# Side-chain replacements in a minibinder against prolyl-tRNA synthetase

The target is prolyl-tRNA synthetase from Gammaproteobacteria.

Target sequence: MPSQKLQAYLQQNEVKYTSIAHPLAYSAQHISHMCNVPEHQFAKAVIIKVKDKPAMVVMPANYELDFDKLKKSLHEATISLASETDFNRLFTDCELGAMPPFGNLYDIDVYVDKSLANNKEIVFNAGTHTEAIKIAYQDFVKLVKPKEAVAH

Starting binder: SRAEDNRRFERALKRLARELAENGASPDETEDFVQAVRERAIYYPNFEGMLALAKRFLAIFLAN

All complexes described here are computed models, and all binding outcomes are predictions rather than measurements.

## Step 1: D32G/Q35N

D32G/Q35N, in binder helix 2, is predicted to bind far worse than the starting design. Asp32 originally hydrogen bonds to the backbone of target Tyr26 and Ser27 and to the Ser27 side chain, while Gln35 rests against target Gln29. The variant cannot be placed reliably, plausibly because glycine lacks the carboxylate that makes those bonds, although Asn35 may contribute.

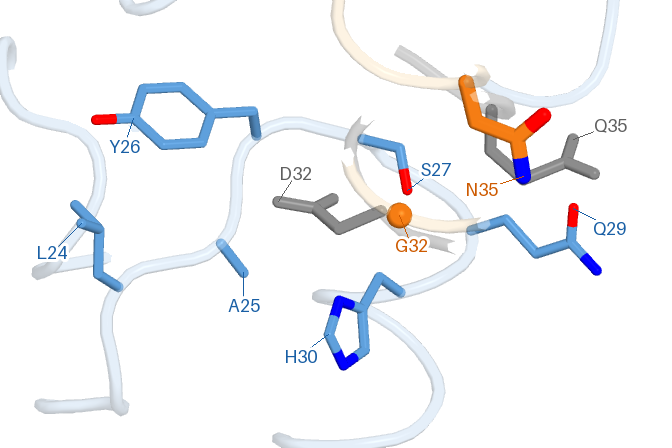
D32G/Q35N, with old side chains in gray, new ones in orange, and target residues, including Tyr26, Ser27 and Gln29, in blue. In every panel, a dashed line is a polar contact in that particular model; the text counts only contacts that most of the models share.

## Step 2: I42Y/F61L

I42Y/F61L also ranks far worse than the start. Ile42 in helix 2 only grazes target Glu64, whereas Phe61 in helix 3 lies against target Tyr26. No dependable complex emerges, so added bulk at 42 and the loss of an aromatic partner for Tyr26 both remain possible causes.

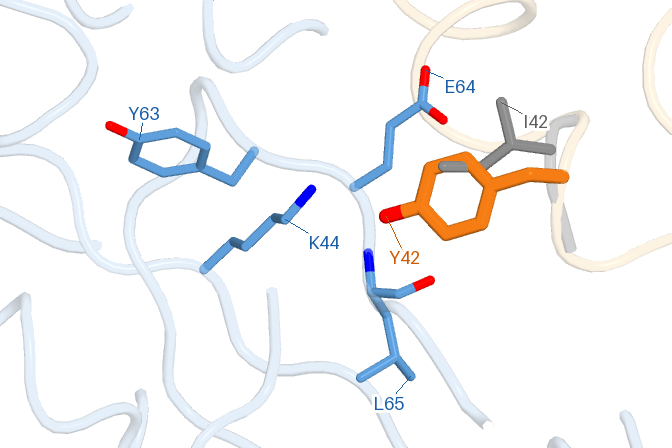
I42Y near target Lys44, Tyr63, Glu64 and Leu65.

## Step 3: Q35L/Y44Q

Q35L/Y44Q gives a predicted gain, and both replacements are carried forward. Leu35 keeps the contact that glutamine makes with target Gln29. In the binder loop, Tyr44 has no consistent partner, but Gln44 hydrogen bonds to target Glu84. A flexible amide reaching this acidic residue could explain the gain, though neither replacement is tested alone.

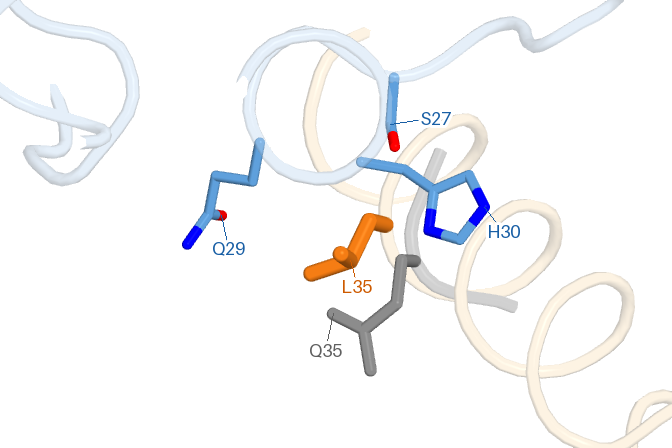
Q35L beside target Ser27, Gln29 and His30.

## Step 4: E39L/I42V

E39L/I42V brings a large predicted loss against the best design so far. Glu39 in helix 2 lies against target Ser27 and Ala28 and bonds to the Ala28 backbone, while Ile42 now contacts target Leu81. Leucine's side chain cannot accept that hydrogen bond and valine has less reach, which may be why the variant finds no clear binding position.

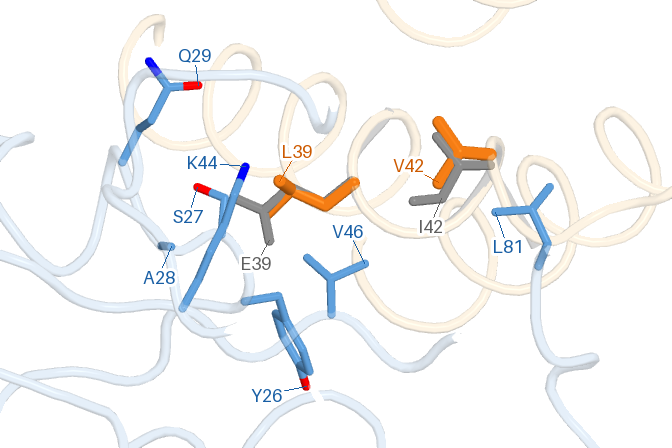
E39L/I42V with target Ser27, Ala28, Val46 and Leu81.

## Step 5: Y43R/F57D

Y43R/F57D is predicted to be very harmful. In the best design so far, Tyr43 in helix 2 contacts target Ile47 and Phe87 and bonds to the Ile47 backbone, and Phe57 in helix 3 meets target Tyr26. The variant's placement is uncertain, but charged groups probably suit these largely nonpolar contacts poorly.

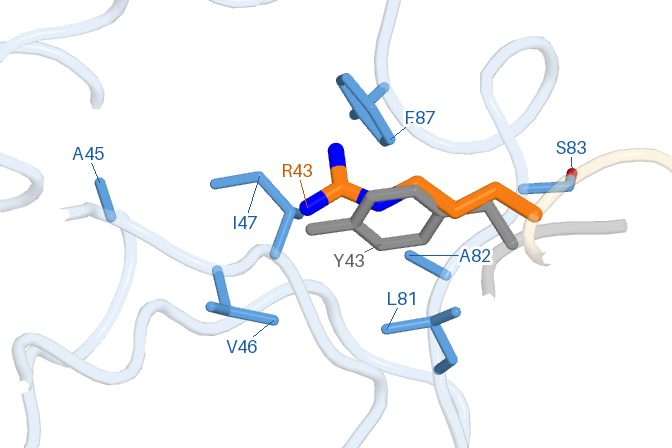
Y43R among target Val46, Ile47, Leu81 and Phe87.

## Step 6: A36D/R40L

With A36D/R40L, in helix 2, the modelled interface deteriorates sharply. Ala36 sits against target Tyr26 and Ser27, and Asp36 adds hydrogen bonds to both and to His30. Leu40 contacts target Tyr26 and Leu96 but lacks arginine's bond to the Tyr26 backbone. Binder Asp32 loses its own bond to that backbone, suggesting that the two carboxylates compete for one site.

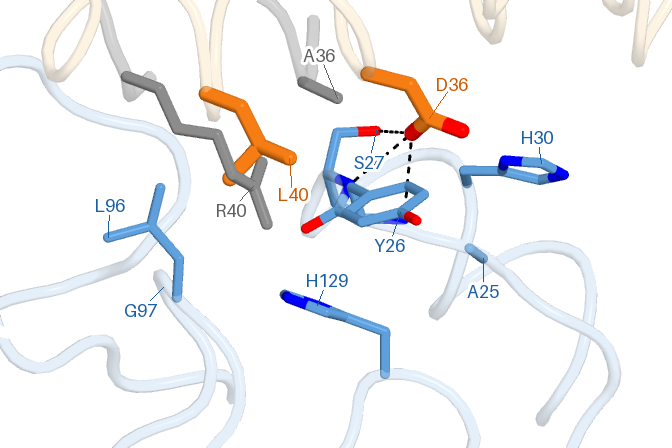
A36D/R40L with target Tyr26, Ser27, His30 and Leu96.

## Step 7: E39K/Q44N

E39K/Q44N ranks far worse and yields no trustworthy complex. Lysine reverses the charge at 39 and cannot accept the hydrogen bond from the target Ala28 backbone. Asparagine keeps the amide at 44 but may be too short to reach target Glu84.

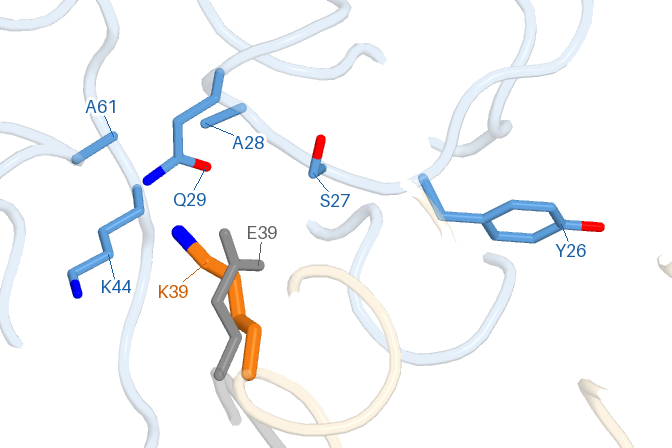
E39K near target Ser27, Ala28 and Lys44.

## Step 8: A36P/F61Y

A large predicted loss follows A36P/F61Y. Both original residues touch target Tyr26, and the variant has no well-defined placement. Proline lacks a backbone amide hydrogen and probably distorts helix 2, although an effect of the added hydroxyl at 61 cannot be excluded.

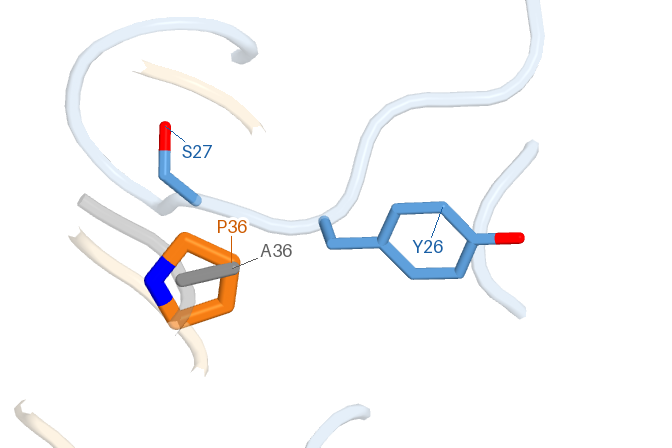
A36P beside target Tyr26 and Ser27.

## Step 9: L35T/L53R

L35T/L53R is predicted to bind worse. Position 35 trades target Gln29 for Ser27. In helix 3, Arg53 forms a salt bridge with target Glu84, where Leu53 has no lasting contact, but binder Arg56 loses its bridge to the same residue. The new charge thus seems only to displace an existing partner.

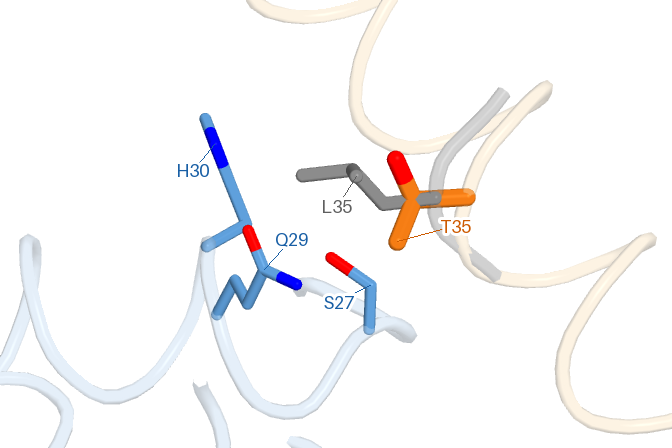
L35T with target Ser27, Gln29 and His30.

## Step 10: L35Y/Y43W

L35Y/Y43W ranks far worse. Tyr35 still meets target Gln29. Trp43 retains tyrosine's contacts with target Ile47 and Phe87 and also reaches Ala82, Leu96, Gly97 and Met99. These contacts do not explain the loss, and they show that broader packing need not rank better.

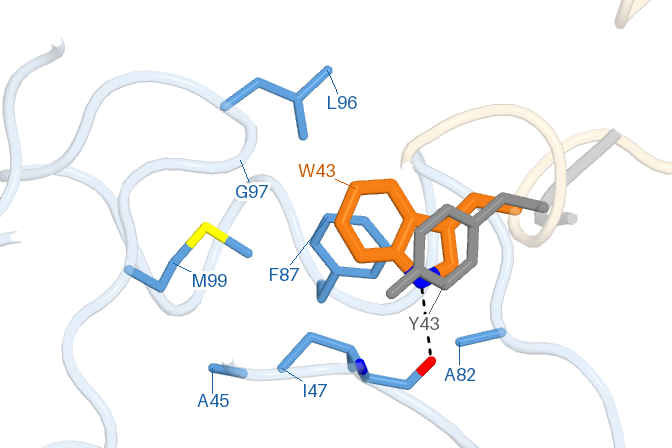
Y43W among target Ile47, Phe87, Leu96 and Met99.

## Step 11: A36L/L53F

A36L/L53F is predicted to be strongly harmful, and no reliable complex results. Ala36 fits against target Tyr26 and Ser27, so leucine may be too large for that space. Leu53 has no regular target partner at this stage, but a ring there could disturb the binder's own packing.

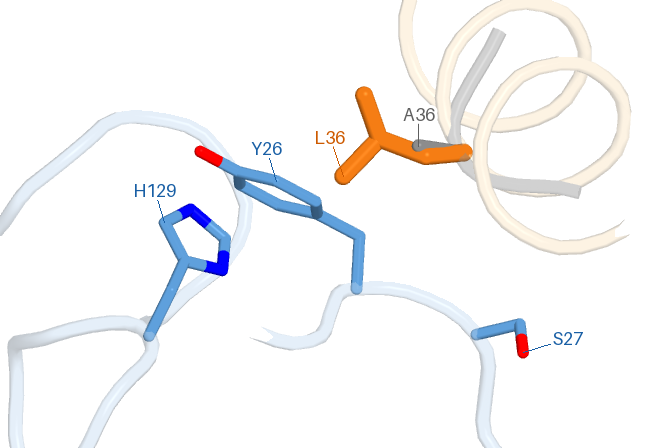
A36L near target Tyr26, Ser27 and His129.

## Step 12: D32T/Y43F

D32T/Y43F produces a large predicted loss and leaves the binder's position unresolved. Threonine is unlikely to reproduce the bonds from Asp32 to target Tyr26 and Ser27. Phenylalanine keeps the ring at 43 but lacks the hydroxyl that presumably bonds to the target Ile47 backbone.

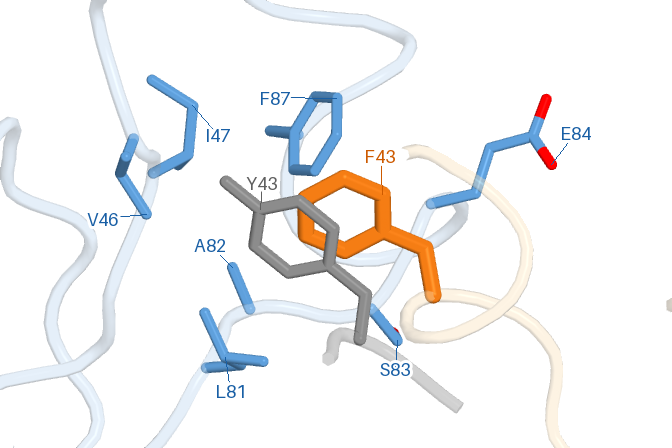
Y43F with target Val46, Ile47, Leu81 and Phe87.

## Step 13: D32Y/Y43L

D32Y/Y43L likewise ranks far worse, with no convincing placement. A bulky ring replaces the compact carboxylate beside target Tyr26 and Ser27, and leucine offers target Ile47 and Phe87 neither a ring nor a hydroxyl. Either change could be responsible.

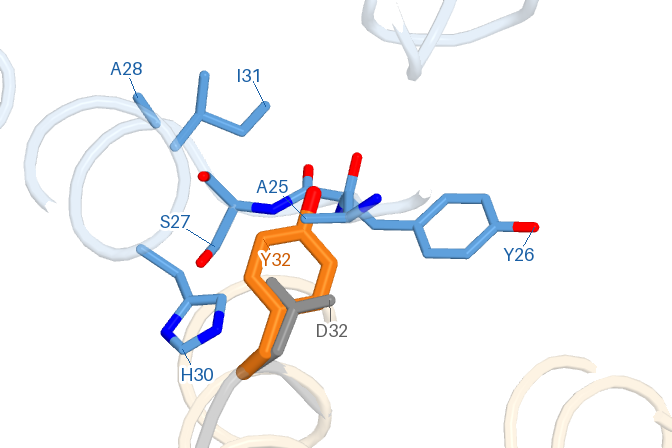
D32Y beside target Ala25, Tyr26, Ser27 and His30.

## Step 14: D32K/L35V

D32K/L35V is predicted to bind far worse, and its contacts cannot be assigned. Lysine puts a hydrogen bond donor where the target Tyr26 and Ser27 backbone appears to need an acceptor, a reading consistent with every replacement of Asp32. Valine, opposite target Gln29, also favors helices less than leucine does.

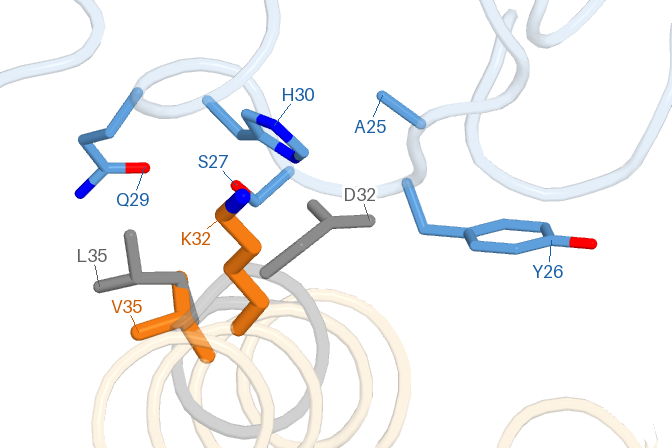
D32K/L35V with target Tyr26, Ser27, Gln29 and His30.

## Step 15: G49E/F57M

With G49E/F57M, in helix 3, the modelled interface improves over the step 3 design, and both replacements are kept. Met57 takes over phenylalanine's contact with target Tyr26, and neither residue at 49 has a steady partner. Binder Arg40 gains a bond to target His129, while Glu39 loses its packing against target Ala28. Methionine's flexibility or glutamate's greater helix preference may help, but the contacts do not settle this.

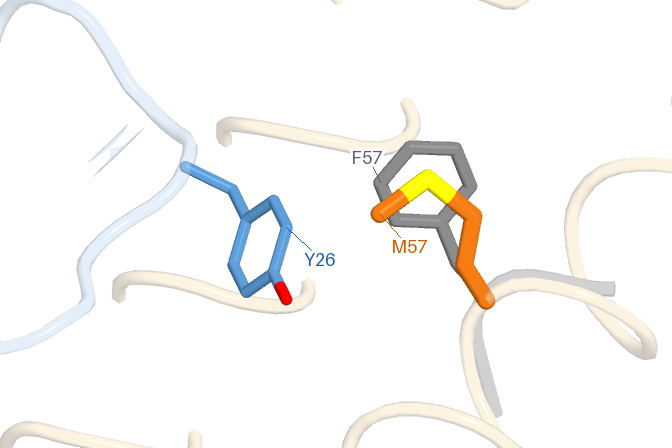
F57M beside target Tyr26.

## Step 16: A36G/I42L

A36G/I42L gives a large predicted gain and becomes the best design so far. The binder shifts, with Gly36 only brushing target Tyr26 and Ser27 and position 42 moving from target Leu81 to Glu64. Binder Phe33 now meets target Tyr26, Asp32 bonds to target His30, and Arg40 trades target His129 for the Gly97 backbone. Binder Asp28 and Leu35 lose their packing against target His30 and Gln29, respectively.

Removing the methyl group at 36 may let helix 2 settle differently around target Tyr26. That fits the losses seen with aspartate, proline and leucine there, but the share of Leu42 is unknown.

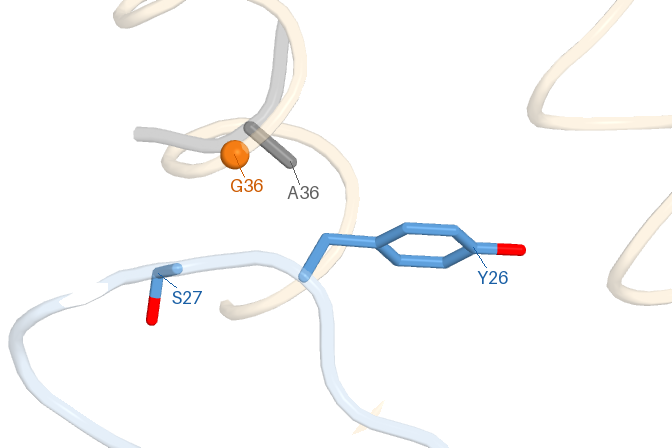
A36G with target Tyr26 and Ser27.

## Step 17: E39D/P45D

E39D/P45D ranks far worse than the step 16 design. Asp39 keeps the charge but loses glutamate's hold on target Ser27 and Ala28, suggesting that length matters. In the loop, Pro45 lies against target Leu81 and Ala82, whereas Asp45 only skims Ser83. The binder shifts and gives up the new contacts of Phe33 and Leu42.

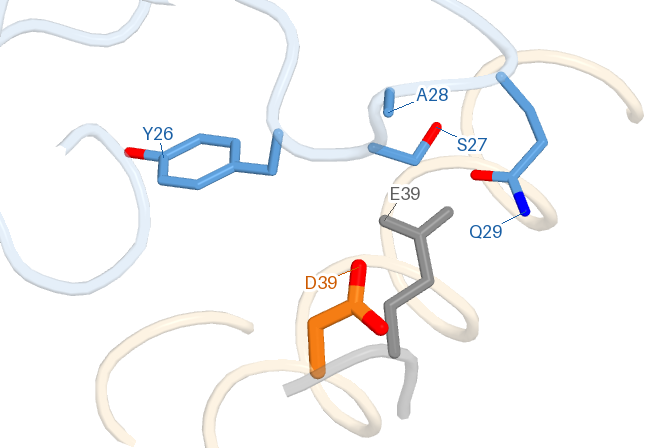
E39D near target Tyr26, Ser27, Ala28 and Gln29.

## Step 18: L35F/L42Q

L35F/L42Q is predicted to be harmful. Phe35 rests against target Ser27, which leucine hardly reaches, and Gln42 preserves the contact with target Glu64. The contacts offer no clear explanation, although glutamine provides less nonpolar surface than leucine.

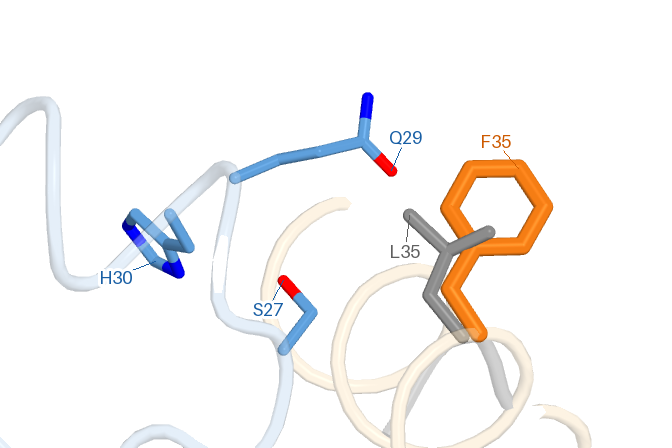
L35F beside target Ser27, Gln29 and His30.

## Step 19: E49W/L53S

E49W/L53S brings a predicted loss. In the best design so far, Glu49 now hydrogen bonds to target Ser83 and Thr85, and Leu53 lies against target Glu84. Trp49 touches target Ser83 and Glu84 without those bonds, and Ser53 makes only glancing contact. Binder Gln44 also loses its bond to the Glu84 backbone, so the new packing apparently fails to compensate.

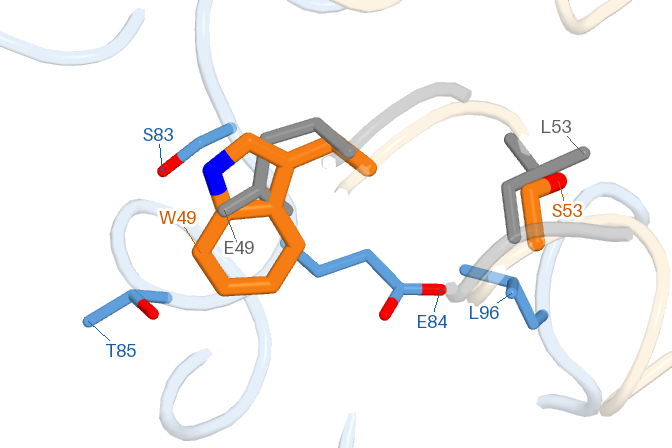
E49W/L53S with target Ser83, Glu84, Thr85 and Leu96.

## The final design and what the target favors

The best design overall comes from step 16. It carries Q35L/A36G/I42L/Y44Q/G49E/F57M, has a confidently modelled interface and is predicted to bind far better than the start.

Final binder: SRAEDNRRFERALKRLARELAENGASPDETEDFVLGVRERALYQPNFEEMLALAKRMLAIFLAN

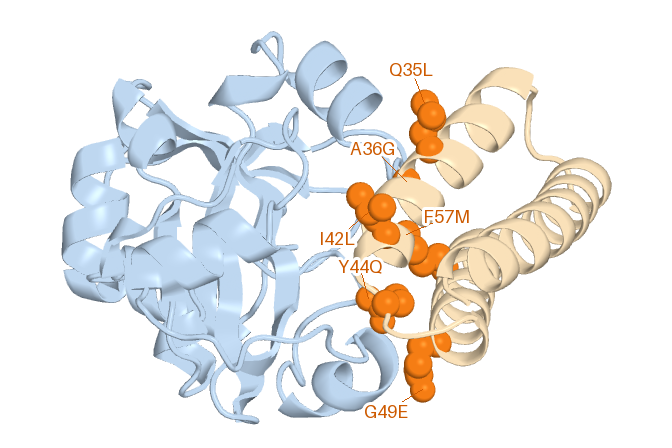
The final complex, with the target in pale blue, the binder in pale orange and side chains that differ from the start as orange spheres.

The predictions favor a binder that hydrogen bonds to the target backbone from Tyr26 to Ala28, using a short carboxylate at 32, a longer one at 39 and arginine at 40. Binder Phe33 and Met57 supply nonpolar surface for target Tyr26, with glycine nearby at 36, while Phe61 covers target Leu24. Leu42 meets target Glu64, and Tyr43 combines packing against target Val46, Leu65 and Phe67 with a bond to the Leu65 backbone.

Along target Leu81 to Asn88, the models favor hydrogen bonding residues at binder 44, 49 and 56 (glutamine, glutamate and arginine), alongside nonpolar Pro45 and Leu53. Because all replacements come in pairs, these individual preferences are inferences. The predictions argue against replacing Asp32, Glu39 or Tyr43, placing bulk, charge or proline at 36, and putting aspartate at the nonpolar contacts of 45 and 57.